A nanobody against a Thoeris anti-defense 2-like protein

How do you grip a surface where charge and grease sit side by side? Our target, a Thoeris anti-defense 2-like domain-containing protein, poses that problem. Its site mixes lysines, arginines and acidic residues with leucines and tyrosines, so a binder must cover oily patches without stranding polar groups away from water.

Here is the target: MNIQEATKLAMEKGISIRRENQDVYGILPTNLQRYQCLVVSRHYKKKRQTAAGRWQPSADDLIADDWILDY

And here is our starting nanobody: QVQLVESGGGSVQPGESLRLSCQASGRLSDINSVAWYRQAPGKQRELVARINSYGLIIYGDSAWGRFTISRDNTRNTVYLQMTSLNVEDTAVYYCNGIRVLSPDGTEVDDYWGRGTQVTVSS

Co-folded model of the target and the binder:
Amino acid sequence: MNIQEATKLAMEKGISIRRENQDVYGILPTNLQRYQCLVVSRHYKKKRQTAAGRWQPSADDLIADDWILDY
Amino acid sequence: QVQLVESGGGSVQPGESLRLSCQASGRLSDINSVAWYRQAPGKQRELVARINSYGLIIYGDSAWGRFTISRDNTRNTVYLQMTSLNVEDTAVYYCNGIRVLSPDGTEVDDYWGRGTQVTVSS
Repeated sequence: MNIQEATKLAMEKGISIRRENQDVYGILPTNLQRYQCLVVSRHYKKKRQTAAGRWQPSADDLIADDWILDY
Repeated sequence: QVQLVESGGGSVQPGESLRLSCQASGRLSDINSVAWYRQAPGKQRELVARINSYGLIIYGDSAWGRFTISRDNTRNTVYLQMTSLNVEDTAVYYCNGIRVLSPDGTEVDDYWGRGTQVTVSS
């Protein structure tokens, strides 16, 4: 998915997105003033998920088509 | 199928506290996220707080700093502790649960409780 498609689905479901080959963290998209889009640890066998701050995308991130849901 | 039942609503004065409970009929750990939403008359439903199965918490703009969401998997219950309530917090509070069904995350079950009324008046 491109970033627009992935972000829309993630917001509807309250879940994260990630680049397909990113195995460390994902992005939790929100329209909340405090959070905006958060960098979060991946939903992968982990017992706990943490947030690392607001996401600062690269230009490559914005045009990428390898976005997938992360839950 | 999962049923969500809210409780703990009521009438209070400004500055007081309430604790809402959302009890799930199935295993809470099988639900990917649980959220509290609220809807006041004439307003759109808004997110109050969300907690996922991995412990990540986010708060809606109106709730941050005053409300605390927590989860007790032993009791299959999610709580919303509300403090410093004001008249603008008057609403029906709904519990929402999302269970992801498909490996790609595109299919979900979306569960809603009936809601519990919170009224803050002087």

Residues are numbered sequentially along each chain, without an antibody numbering scheme. Nothing here is measured in a lab: every structure and every outcome is computed.

At the outset, the binder's CDR2 loop lies against the target's Tyr35 and the strand around Gln49, while CDR3 reaches Lys13 and the terminal Tyr71. Each variant is built on the best design so far and compared with it.

1. If Y54T is tested, it should come out behind the starting design. The binder's Tyr54, in CDR2, rests against the target's Lys47, Arg48, Gln49 and Tyr71, and pairs backbones with Gln49. With threonine, the complex cannot be placed reliably. Presumably so short a side chain cannot replace the ring's broad surface. We keep tyrosine.

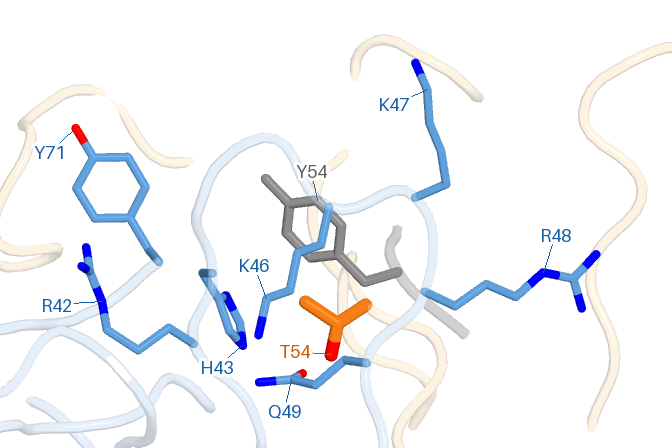
Y54T laid onto the earlier design's pose near target Lys47, Arg48, Gln49 and Tyr71, with the old side chain gray, the new one orange and target residues blue. Dashes in these pictures mark polar contacts in a single prediction; only those that persist from model to model count as bonds in the text.

2. We make two CDR2 mutations, N52S+I58A, and the predicted outcome for binding is a steep decline. Asn52 hydrogen-bonds to the target's Gln49, and Ile58 leans on its Tyr35. Both replacements are smaller, and no dependable arrangement emerges. Either loss could be responsible, and we drop both mutations.

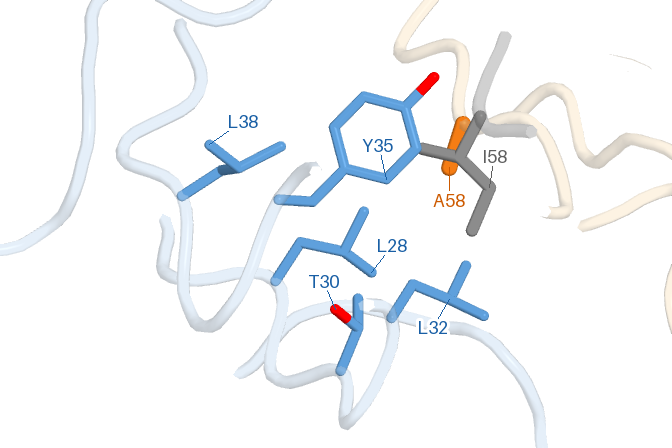
I58A beside target Leu28, Leu32, Tyr35 and Leu38.

3. Our model estimates that I98K, in CDR3, boosts binding. Isoleucine simply sits against the target's Lys13. Lysine keeps that contact, adds Gly14 and hydrogen-bonds to the backbone of Glu12, a plausible use for a long chain with a polar tip. Elsewhere, the binder's Arg50 leaves Gly14, while its Leu56 and Asp61 pick up target Ala51 and Leu32. We carry I98K forward.

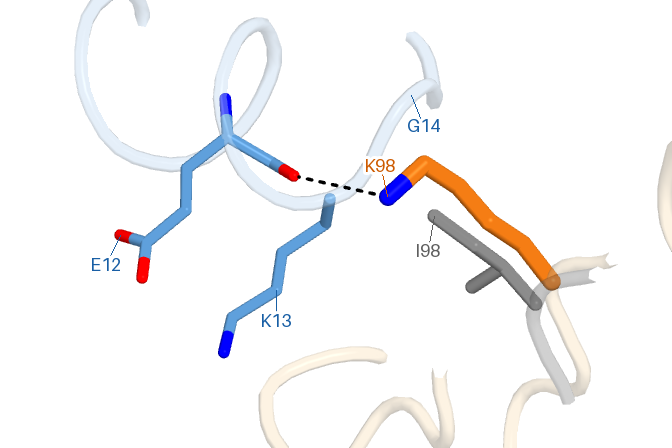
I98K beside target Glu12, Lys13 and Gly14.

4. Put I57N to the test, and it should fall far behind the best design so far. Ile57, in CDR2, only grazes the target's Tyr35, and asparagine finds no lasting partner. Yet binder Leu56 loses target Ala51, and binder Asp61 loses Leu32 and Gln33. Perhaps isoleucine supports the shape of the loop, so it stays.

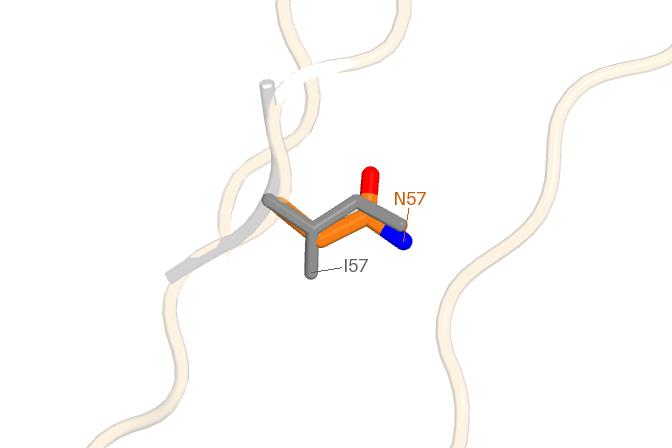
I57N, with no target residue close enough to be drawn.

5. The mutation is G105Q, in CDR3, and the expected outcome is a decline in binding. Glycine merely brushes the target's Lys13, Ile15, Leu69 and Tyr71. Glutamine lies against Leu69, Asp70 and Tyr71, and hydrogen-bonds to the Tyr71 backbone. However, the binder's Val100 and Ser102 let go of Tyr71, and its Leu56 of Gln49. The gains apparently do not cover the cost, and we set it aside.

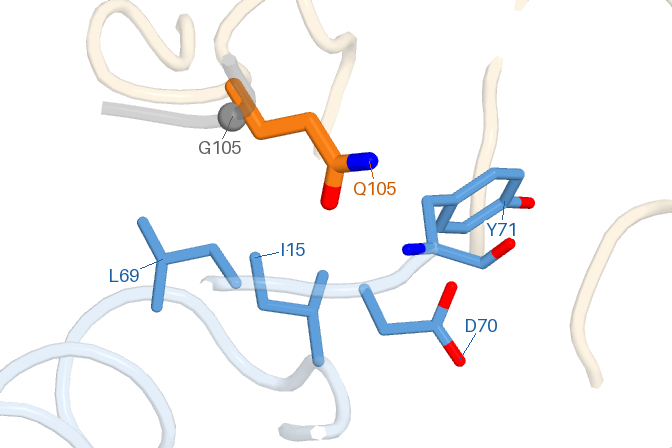
G105Q beside target Ile15, Leu69, Asp70 and Tyr71.

6. By our model's estimate, I57P+Y59F sharply diminishes binding. In CDR2, Ile57 skims the target's Tyr35 and the backbone of Tyr59 hydrogen-bonds to it. The variant has no trustworthy placement. Phenylalanine could still make that backbone bond, so proline distorting the loop is my suspicion, though the pair cannot prove it. Neither is kept.

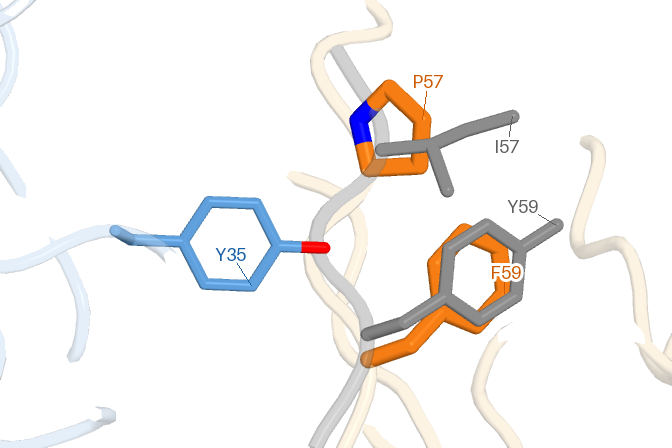
I57P+Y59F beside target Tyr35.

7. If we try V100I+L101V, in CDR3, it should come out ahead. Val100 touches the target's Tyr71, and isoleucine, one carbon larger, also reaches Ile15. Position 101 has no persistent contact either way, and the binder's Lys98 slips off Gly14. A snugger hydrophobic fit is plausible, but we cannot divide the credit. Both mutations go forward.

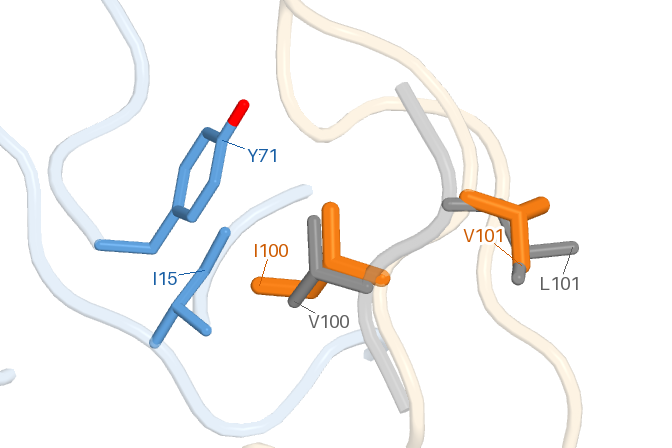
V100I+L101V beside target Ile15 and Tyr71.

8. We change CDR3 with K98E+I100N, and the computed outcome is a large decline. Lys98 lies along the target's Lys13, and Ile100 against Ile15 and Tyr71. Reversing one charge and making the other position polar leaves the binding arrangement uncertain. Glutamate might look like a partner for Lys13, but the target's acidic Glu12 is next door. We discard the pair without knowing which matters more.

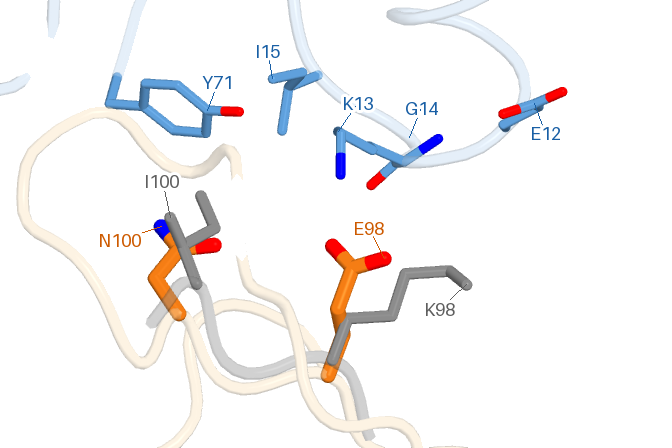
K98E+I100N beside target Glu12, Lys13, Gly14, Ile15 and Tyr71.

9. Our model estimates that G105M strengthens binding. Where glycine makes only glancing contact, methionine settles against the target's Ile15, Leu69, Asp70 and Tyr71. The binder's Ser102 and Pro103 give up backbone hydrogen bonds to Tyr71, while its Asn32 and Asn52 now engage that residue. Glutamine is similar in length, so the difference probably lies in methionine's nonpolar end, which suits Ile15 and Leu69. G105M joins the best design so far.

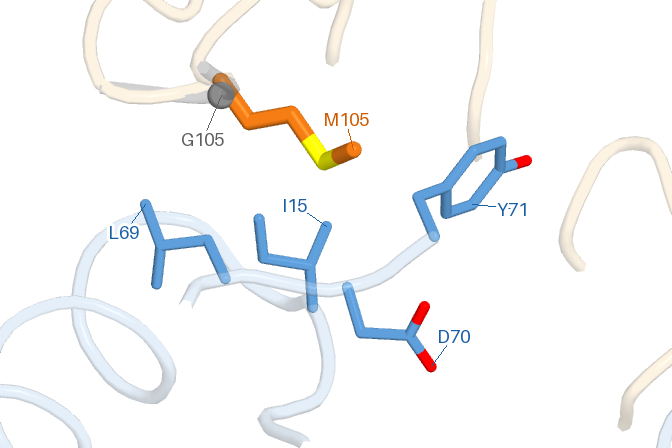
G105M beside target Ile15, Leu69, Asp70 and Tyr71.

10. Tested next, L56I should come out behind. Leu56, in CDR2, covers the target's Val40, Gln49, Thr50 and Ala51. Isoleucine misses Ala51, and the binder's Ile58 loses target Leu28. The two side chains have the same atoms, so branching nearer the backbone seems to spoil the fit. Leucine stays.

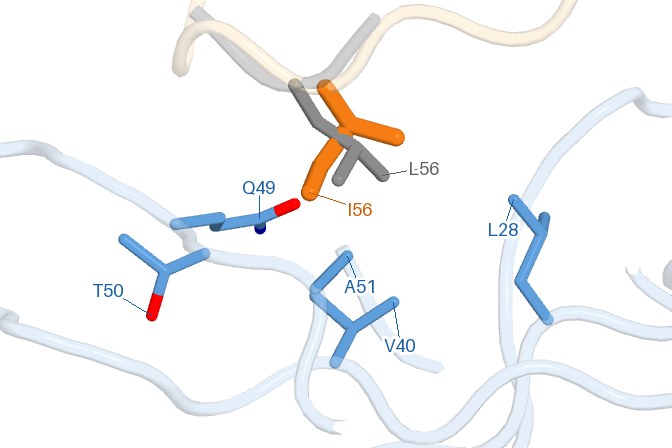
L56I beside target Leu28, Val40, Gln49, Thr50 and Ala51.

11. We make the reversion K98I, and the predicted outcome is a steep decline. Lysine touches the target's Lys13 and Gly14, isoleucine its Lys13 and Ile15. The binder's Arg50 engages Lys13 and Gly14, and its Asp61 forms a salt bridge with Arg34, but its Asn32 and Asn52 lose Tyr71. Those gains may come at the expense of a more valuable hold on the terminus. We keep lysine.

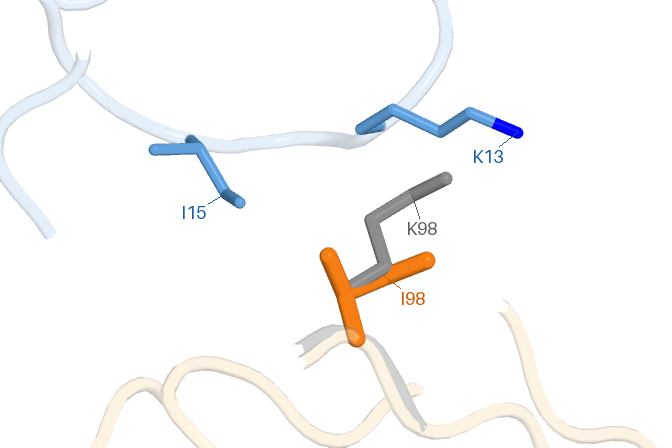
K98I, with the old binder laid onto the new pose, beside target Lys13 and Ile15.

12. Our model estimates that N52F+L56Y weakens binding. The binder's position 52 trades its Gln49 hydrogen bond and Tyr71 contact for target Leu28, while position 56 leaves the Val40 patch for target Ala52. The binder's Tyr54 gains Val40 but loses Lys47, Arg48 and its backbone pairing with Gln49. Together, the bulky rings seem to push CDR2 off the strand, and we drop them.

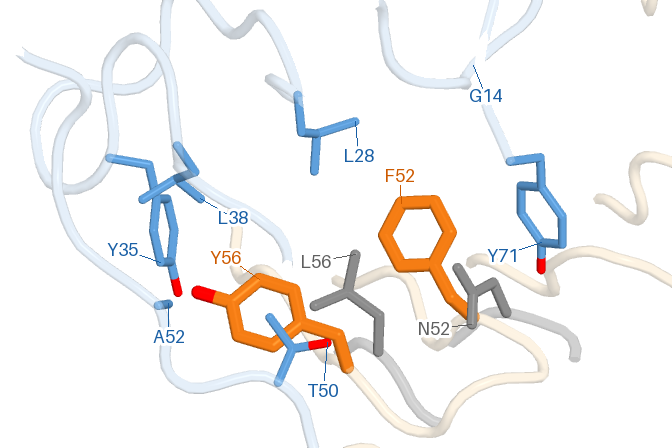
N52F+L56Y beside target Leu28, Tyr35, Thr50, Ala52 and Tyr71.

13. If N32L, in CDR1, is tested, it should land far behind the best design so far. Asparagine and leucine both sit against the target's Tyr71 and hydrogen-bond to it through their backbones. The contacts do not explain this result. Asn32 stays.

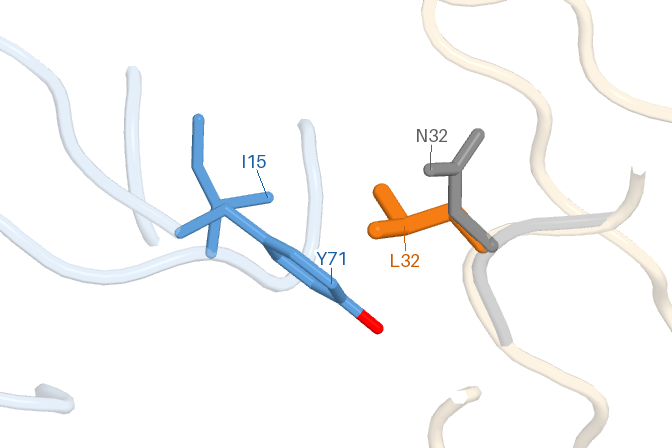
N32L beside target Ile15 and Tyr71.

14. The binder receives N52V+L56G, and the expected outcome is a large decline. Valine has no side-chain group to replace Asn52's hydrogen bond to target Gln49, and glycine has nothing to lay over Val40, Thr50 and Ala51. The model cannot settle on a complex. Either mutation could account for that, and neither is retained.

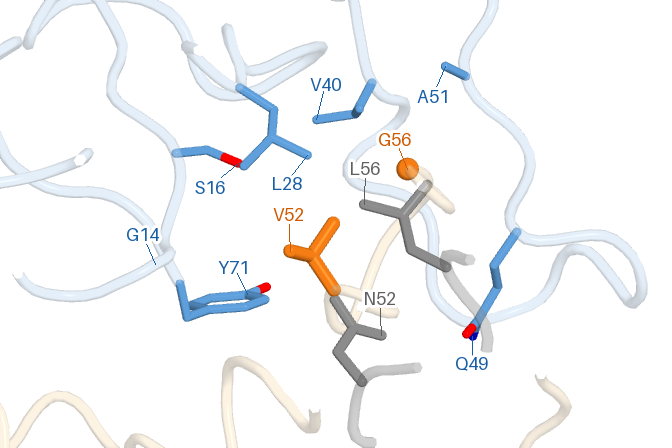
N52V+L56G beside target Val40, Gln49, Ala51 and Tyr71.

15. Our model estimates that I100E greatly diminishes binding. Isoleucine rests on the target's Tyr71, whereas glutamate holds on to nothing, and the binder's Ser53 also loses its hydrogen bonds to Tyr71. A charged group probably prefers water to this nonpolar spot, particularly near the target's terminal carboxylate. We keep isoleucine.

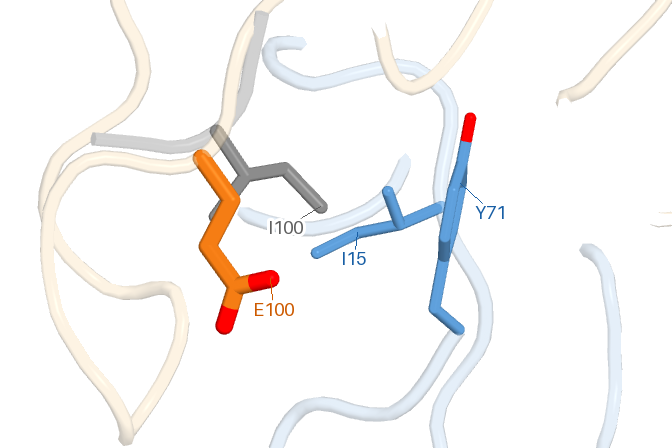
I100E beside target Ile15 and Tyr71.

16. Try I58K, and it should finish far behind. Ile58, in CDR2, nestles against the target's Leu28 and Tyr35. With lysine, the predicted complex becomes unreliable, plausibly because a charge is costly to bury in that oily patch. Ile58 stays.

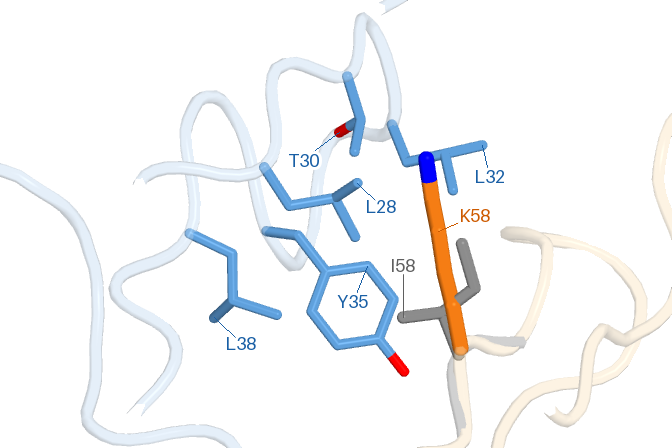
I58K laid onto the earlier design's pose, beside target Leu28, Leu32, Tyr35 and Leu38.

17. We make the mutation Y54V, and the computed outcome is a steep decline. Valine preserves the backbone pairing and contact with target Gln49, but loses tyrosine's reach to Lys47, Arg48 and Tyr71. The binder's Leu56 also loses Gln49 and Thr50. As with threonine, a small branched side chain seems unable to stand in for the ring, so tyrosine remains.

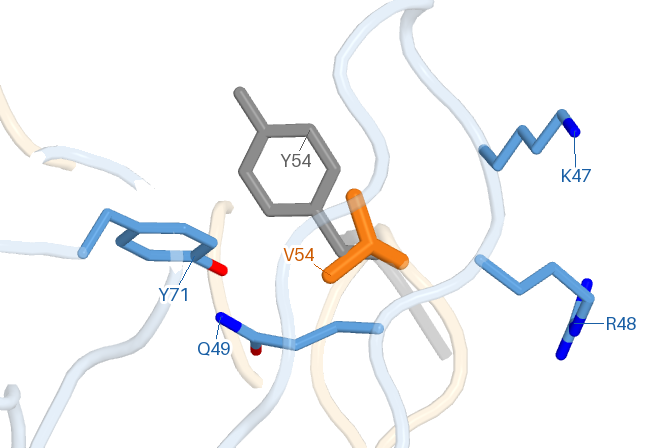
Y54V beside target Lys47, Arg48, Gln49 and Tyr71.

The best design overall is variant 9, carrying I98K+V100I+L101V+G105M. It is predicted to bind far better than the starting nanobody, with a confidently modelled interface.

Here is its sequence: QVQLVESGGGSVQPGESLRLSCQASGRLSDINSVAWYRQAPGKQRELVARINSYGLIIYGDSAWGRFTISRDNTRNTVYLQMTSLNVEDTAVYYCNGKRIVSPDMTEVDDYWGRGTQVTVSS

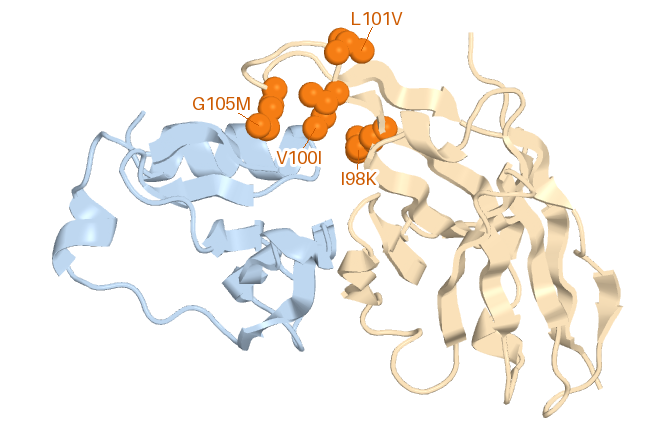
The whole final complex, with the target pale blue, the binder pale orange and the side chains that differ from the start as orange spheres.

So what does this target want? Along its Gln49 strand, the predictions favor the original CDR2: a large ring at 54, leucine at 56 and probably a small hydrogen-bonding residue at 52, though that position is never changed alone. They favor hydrophobic isoleucine at 58, against target Leu28 and Tyr35, and at 57, despite its slight contact.

Around the target's Ile15, Leu69 and Tyr71, they favor nonpolar side chains, with methionine at binder position 105 and an aliphatic residue at 100, while asparagine is preferred to leucine at 32. Beside target Lys13 and Gly14, they favor lysine over isoleucine at 98.

They disfavor shrinking Tyr54, crowding or stripping CDR2, and placing charged or polar groups at 57, 58, 100 or 105. A new hydrogen bond or salt bridge is not enough for a predicted gain, so always ask what the rest of the interface gives up to make it.